A tryptophan lies exposed on this target, and much of the starting interface was gathered around it. The target was the Hedgehog/Intein (Hint) domain-containing protein from Falsihalocynthiibacter, and the binder was a 66-residue miniprotein with two helices joined by a loop. Every structure and every binding outcome described here was computed; none was measured.

Target sequence: MKPKTVRRAQTRNAPQACLVMNLARKIEDTGPTLPSGFATGSIVLTLKGEMLVEHLRAGDRIITRDIGMAQLKAVTTTRSDSAYRIRASVLGHDRPASELLVAEGQRILLRDWRAKAMFGEAEALVPVSRLADGHFIARETSTETVFYALEFETPHILYVDGLEVASAPPIRVSA
Starting binder sequence: NIEKFLEELALGIRYRFKTFFRLIRENLESGSPNKLSPKEIIEVFKEFLEDLGDYIENFIEKYLKQ

Predicted complex (target, then binder):
């Protein structure tokens, strides 16, 4: 009998640290930077509860999946006429809890059969565009919208309207 | 409103099936090093069916609690 799989090697002594390393690696493996962010009215889970994304400020403590909580470094806005609209519960019960509008390059965390189908992995960070069907997740190109990008010292996974989403990716300086 | 409820439920079910088959097809047709084996496809399909069942139950429950 020979070992057929690597044992669950991660999360042996510092689960948050292992998760952060994996997510940072996945986020850094992105191509050219497309705008990310969440439209006005999006609800972000913070240490003080749910807050509108437009009310967030640098220094706010945001609840994160990967390390529990992280301090917001900066909030930047962009205007774009290209976005994805995500209907409530399309990616699982209350994920998102209500309709969510995100910028063209926004990435989400998948932790179910979709990640396995795409990559053979239990989790994957993917652009919303990979799941678009034109109805439940639809690209919209006619309305200029303001998007709030949430920047941290290192990338994290946030809860926006209950959907697990990536914070703003780092600017690619070496490419 | 029950007709709209049933229509939205049916569309959601169809979306989930279309997404499943599209993602599997893309995996099988790509030159990806992460190509799934038949056994792995069956396991993913089982997980998909559980997600579909959860979606249906929660969608119906939400309607009955209005």
């Amino acid at each position: 009998m020979k070992p057929k799989t690597v044992r669950r090697a991660q999360t042996r002594n510092a689960p948050q640290a292992c998760l952060v390393m994996n997510l940072a690696r996945k986020i850094e493996d992105t191509g050219p930077t497309l705008p990310s962010g969440f439209a006005t009215g999006s609800i972000v889970l913070t240490l003080k509860g749910e807050m509108l994304v437009e009310h967030l400020r640098a220094g706010d403590r945001i609840i994160t999946r990967d390390i529990g909580m992280a301090q917001l470094k900066a909030v930047t806005t962009t205007r774009s006429d290209s976005a994805y609209r995500i209907r409530a519960s399309v990616l699982g019960h209350d994920r998102p809890a209500s309709e969510l509008l995100v910028a063209e390059g926004q990435r989400i965390l998948l932790r179910d059969w979709r990640a396995k189908a795409m990559f053979g992995e239990a989790e994957a960070l993917v652009p919303v565009s990979r799941l678009a069907d034109g109805h439940f997740i639809a690209r919209e190109t006619s309305t200029e919208t303001v998007f709030y990008a949430l920047e941290f010292e290192t990338p994290h996974i946030l809860y926006v309207d209950g959907l697990e989403v990536a914070s703003a990716p780092p600017i690619r300086v070496s490419a | 409103n029950i007709e709209k409820f049933l229509e939205e439920l049916a569309l959601g079910i169809r979306y989930r099936f279309k997404t499943f088959f599209r993602l599997i097809r893309e995996n099988l047709e790509s030159g990806s090093p992460n190509k799934l084996s038949p056994k792995e496809i069956i396991e993913v399909f089982k997980e998909f069916l559980e997600d579909l069942g959860d979606y249906i139950e929660n969608f119906i429950e939400k309607y009955l609690k209005q």

That tryptophan is W113 of the target. Near it on a helix lie the target's R114, K116, A117 and M118, a mix of positive charge and nonpolar surface. Target F136 and H135 form a second patch, with V90 and L131 close by, and target H93 marks the far edge. The binder's first helix supplied E8, L11, Y15, T19, F20 and L23, and its second supplied V44, E47, F48, D51 and N58. Each round below tested substitutions on the template, the best design so far.

The first round combined G12->V, Y15->H and N27->I, all on helix 1. Y15 had packed on the target's V90, D133 and F136, and its side chain had hydrogen-bonded to the backbone of L131. G12 had only grazed F136, and N27 only A117 and M118. Predicted binding was far weaker, and the template was kept. V12 and I27 did gain packing on those neighbors, but H15 lost V90 and the L131 bond, and the modelled pose shifted. Losing that bond may have contributed, though the three changes cannot be separated.

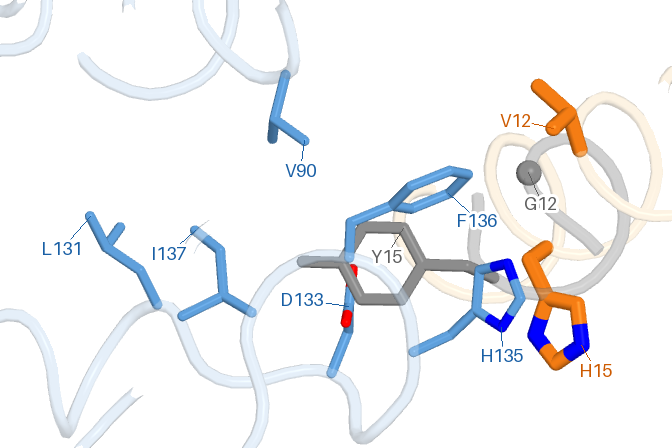
Y15->H and G12->V beside target residues V90, L131, D133, H135, F136 and I137, with the old side chains gray, the new ones orange and the target's residues blue. Dashes in these pictures mark polar contacts in a single prediction; the text follows the consensus of the predictions, so the two can differ.

Next came Y15->K with R22->A. Besides the Y15 contacts just described, the template had the R22 side chain hydrogen-bonded to the backbone of target R130. The pair came out behind in the prediction, by a plain margin, and was dropped. K15 packed on target H135 and F136, A22 touched nothing steadily, and E8 lost its salt bridge with target R87. Alanine has no polar side chain to replace the bond R22 had made, which probably hurt.

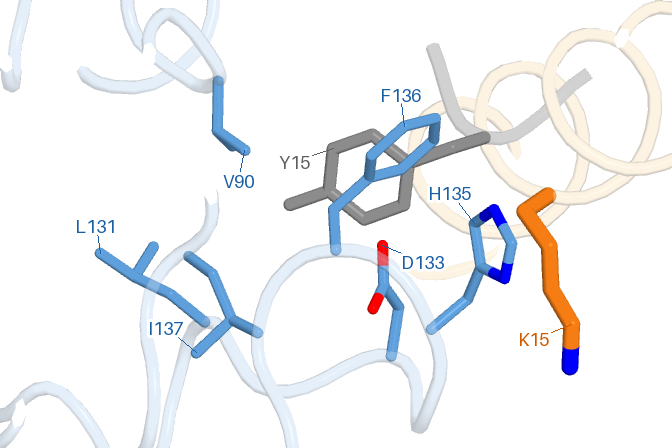
Y15->K beside target residues V90, L131, D133, H135, F136 and I137.

The third round joined N27->L, E47->R and N58->H. E47, on helix 2, had packed on target K116 and formed a salt bridge with it; N58 had packed on target H93. The predicted effect was strongly negative, so the template stood. H58 still packed on H93 and L27 merely grazed A117, while R47 kept only a slight contact with W113. Putting a positive charge where a negative one had paired with K116 is a likely part of the cost.

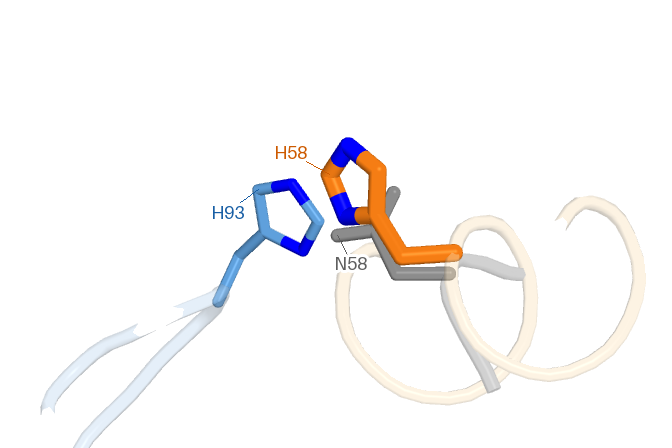
N58->H beside target residue H93.

E47 changed again in the following round, this time as E47->K, together with Y55->L. Y55, also on helix 2, had made no steady contact. Predicted binding was again far weaker, and neither substitution was carried forward. L55 now packed on target F136, but K47 lost the salt bridge, and E8 and L11 both lost their packing on F136. As with arginine, a positive side chain could not pair with K116.

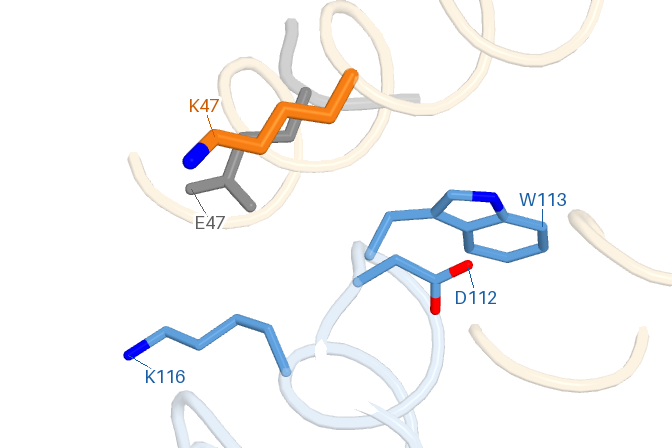
E47->K beside target residues D112, W113 and K116.

Round five tested E8->Q, T19->V and F20->H. E8 had bridged to target R87 and packed on F136, while T19 and F20 had both packed on W113. The set came out plainly behind in the prediction, and the template stayed. Q8 held no steady contact, V19 packed on target D133 instead of W113, and H20 remained on W113. Y15 also lost its bond to the L131 backbone. Glutamine is neutral, so it could not restore the salt bridge to R87; how much each change cost is unknown.

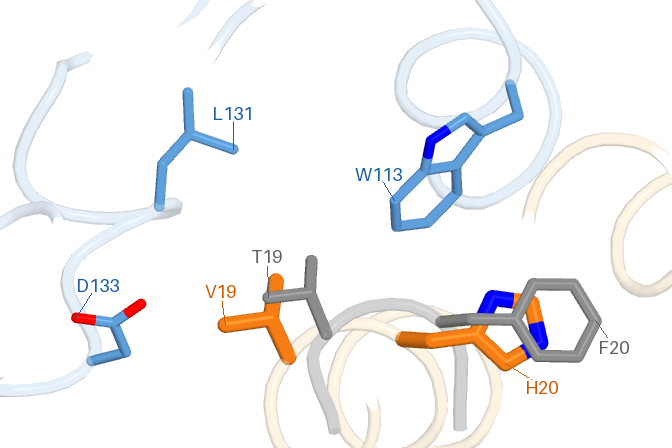
T19->V and F20->H beside target residues W113, L131 and D133.

The sixth round paired L23->E with D51->L. L23 had packed on the target's R114, A117 and M118. D51 had hydrogen-bonded to W113 and formed a salt bridge with R114, despite sitting near the like charge of target D112. The predicted effect was negative and large, so the template did not change. E23 found a salt bridge with target R130 but no longer packed on A117, and L51 packed on D112. Leucine cannot make the polar contacts D51 had made, a plausible share of the loss.

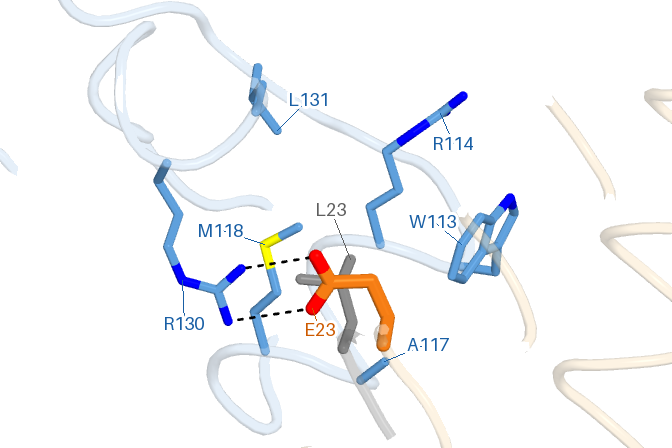
L23->E beside target residues W113, R114, A117, M118, R130 and L131.

In round seven, L23->D was joined by N34->M and E47->Q. N34, in the loop, had packed on target F119; L23 and E47 had the contacts already given. Predicted binding was far weaker, and the template was retained. The model did not settle on a trustworthy arrangement, so no new contacts can be read. A charged aspartate in place of nonpolar L23 may be one reason, but that is a guess from chemistry alone.

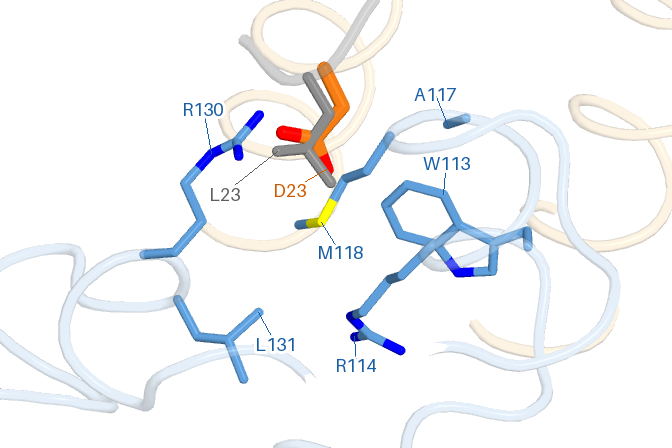
L23->D beside target residues W113, R114, A117, M118, R130 and L131.

The eighth round combined F20->R, L23->F and E47->D. F20 had packed on W113, L23 on its three helix neighbors, and E47 on K116. This set too fell far behind in the prediction and was discarded. Once more the modelled placement was too uncertain to interpret. Phenylalanine kept position 23 nonpolar and aspartate kept position 47 negative, so replacing aromatic F20 with a charged side chain is a reasonable suspect, not a proven one.

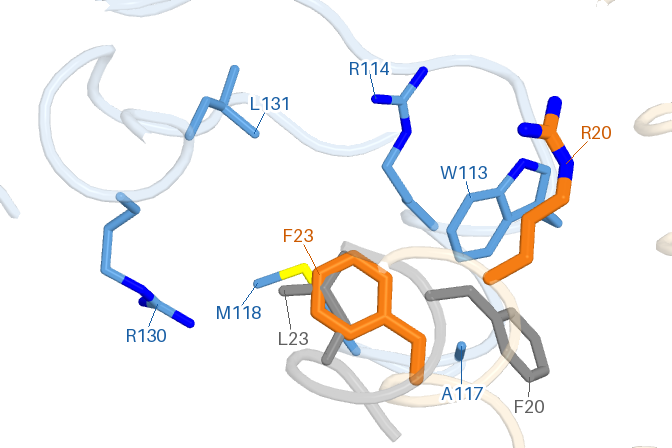
L23->F and F20->R beside target residues W113, R114, A117, M118, R130 and L131.

Round nine tried V44->T and Y55->Q, both on helix 2. V44 had packed on the target's W113, K116 and A117, whereas Y55 had no steady partner. Predicted binding was stronger, by a plain margin, and this design became the new template. T44 stayed on W113 and A117, and the Q55 side chain hydrogen-bonded to the backbone of target S89. E8 and L11 lost their packing on F136, so not every contact improved. The new bond from Q55 may have helped, but the pair was not split.

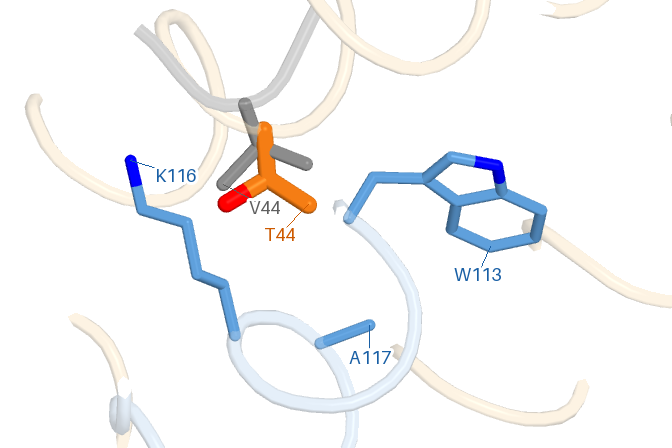
V44->T beside target residues W113, K116 and A117.

On this new template, round ten introduced F20->G, N34->Q and L36->Y. F20 still packed on W113, loop residue L36 packed on target A117, and N34 now made only slight contact with target F119, G120 and E121. The predicted effect was strongly negative, and the template held. No reliable pose emerged. Glycine has no side chain to cover W113, which could account for part of the drop.

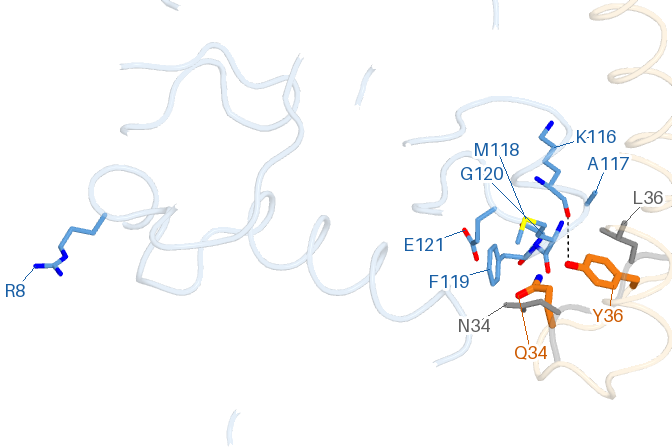
L36->Y and N34->Q beside target residues R8, K116, A117, M118, F119, G120 and E121.

The next round made I2->L and G12->R. I2 had no steady contact, and G12 only grazed target H135 and F136. The design came out behind in the prediction, plainly but not drastically, and was set aside. L2 still touched nothing steadily. R12 packed on F136 but sat near target R87, and repulsion between the two positive charges may have offset the gain.

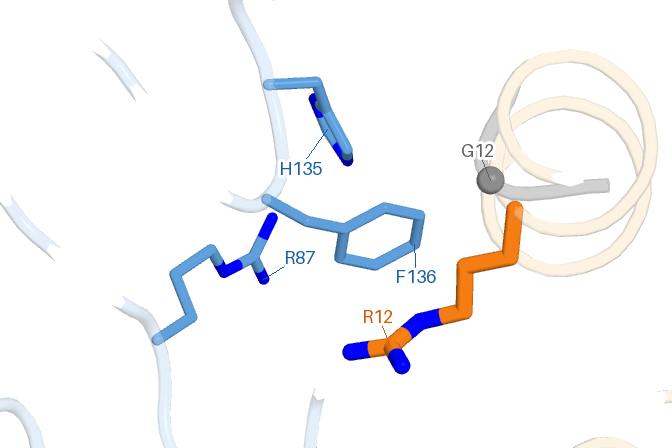
G12->R beside target residues R87, H135 and F136.

G12->R returned in round twelve, now with T19->L and N58->W. In the template, T19 only brushed target W113 and D133, and N58 barely met H93. Predicted binding was plainly stronger, and all three substitutions entered the template. This time the R12 side chain hydrogen-bonded to the backbone of target A88 while packing on F136. L19 packed on W113, R114 and L131, and W58 on S89, H93 and D94. Y15 also regained V90 and its bond to the L131 backbone. Larger nonpolar side chains at 19 and 58 probably covered more surface, though the three effects remain mixed.

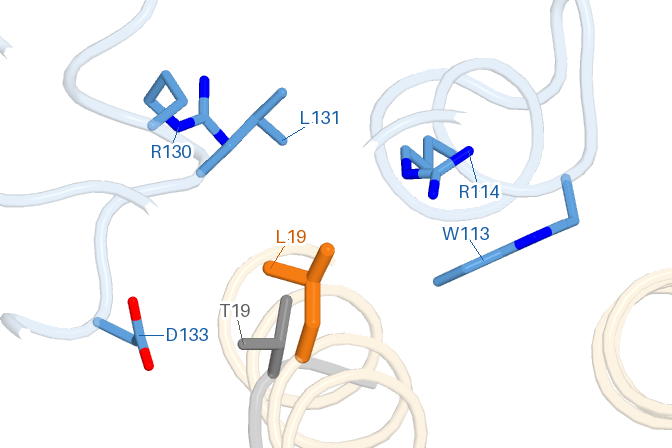
T19->L beside target residues W113, R114, R130, L131 and D133.

Round thirteen made two conservative-looking changes, F20->I and L23->M. F20 packed on W113, and L23 on R114, A117 and M118. Predicted binding was far weaker, and the template was kept. Both new residues touched the same target residues as before, so local contacts do not explain the size of the loss. Elsewhere, R12 lost its bond to A88 and L11 its packing on F136. Isoleucine does lack the aromatic ring that F20 had offered W113.

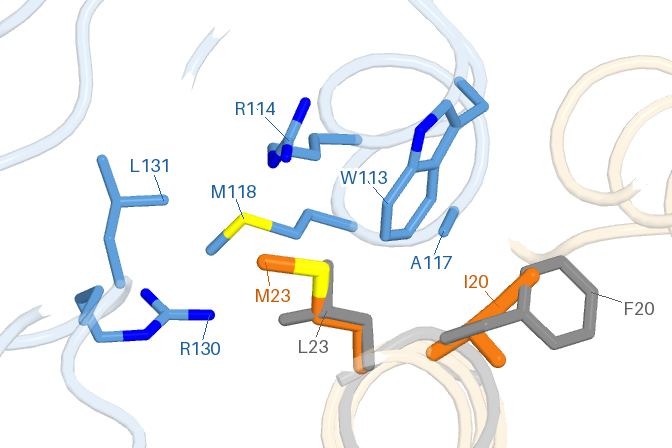
L23->M and F20->I beside target residues W113, R114, A117, M118, R130 and L131.

Then came L36->D with D54->T. L36 packed on target A117, and D54 had only a slight contact with H93. The predicted effect was negative and large, and the template stood. D36 merely grazed K116 and G120, T54 had no steady contact, and Y15 lost both V90 and its L131 bond. Charged aspartate is a poor substitute for leucine against nonpolar A117, a likely contributor.

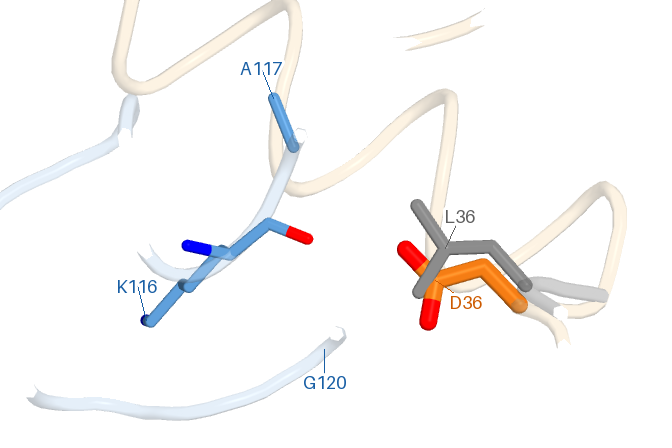
L36->D beside target residues K116, A117 and G120.

Round fifteen brought R16->Q, F20->V and W58->T. R16 had hydrogen-bonded to the backbone of target V90 while lying near the like charge of R114; F20 packed on W113, and W58 on S89, H93 and D94. The set came out plainly behind in the prediction and was not adopted. Q16 kept the V90 bond and added one to R114, and V20 stayed on W113, but T58 reached only H93. Threonine's smaller side chain probably gave up useful packing there.

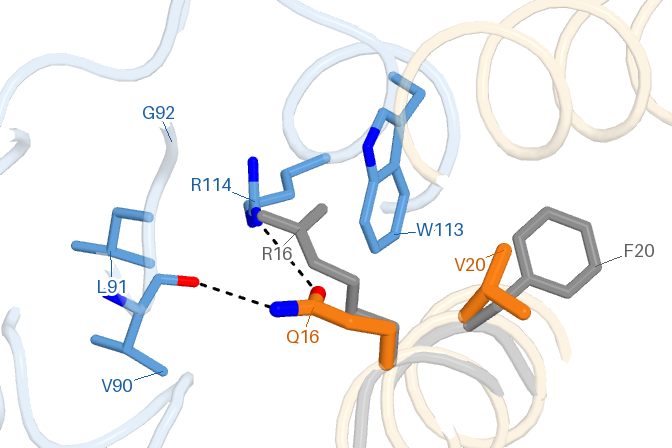
R16->Q and F20->V beside target residues V90, L91, G92, W113 and R114.

The best design overall was therefore the one from round twelve, carrying G12->R, T19->L, V44->T, Y55->Q and N58->W. Its predicted binding was far stronger than the starting design's.

Final binder sequence: NIEKFLEELALRIRYRFKLFFRLIRENLESGSPNKLSPKEIIETFKEFLEDLGDQIEWFIEKYLKQ

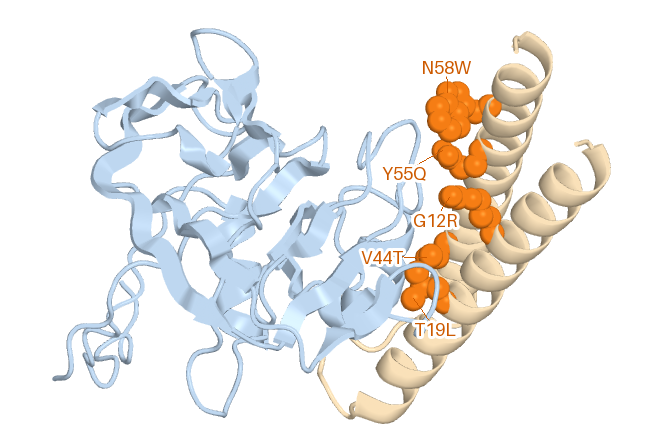
The whole final complex, with the target pale blue, the binder pale orange and the side chains that differ from the start shown as orange spheres.

What the predictions favor is a binder that surrounds W113 and keeps its charges matched. Position 20 appears to want phenylalanine: histidine, arginine, glycine, isoleucine and valine all appeared in weaker designs, though always with other changes. Leucine at 19 belonged to the best design, whereas valine there did not help. Position 23 favors leucine on the nonpolar stretch around A117 and M118, and leucine at 36 covers A117 as well.

Near K116, position 47 favors glutamate. Lysine and arginine reverse the charge, and glutamine and aspartate fared no better in their sets. D51 suits W113, to which it hydrogen-bonds. Y15 joins packing on V90 and F136 to a bond with the L131 backbone, which neither histidine nor lysine kept.

At the edge near H93, position 58 favors a broad aromatic: tryptophan was in the best design, and histidine and threonine were in weaker ones. Glutamine at 55 offers a polar partner to the same edge, and threonine is tolerated at 44. Arginine at 12 is the least certain lesson, since it appeared in one weaker design and one stronger one; it seems to depend on reaching the A88 backbone rather than crowding R87.

Avoid, then, positive charge facing K116, polar or shrunken side chains against W113 and A117, and the loss of Y15. Because the substitutions were tested in groups, these remain predicted preferences, best checked one residue at a time.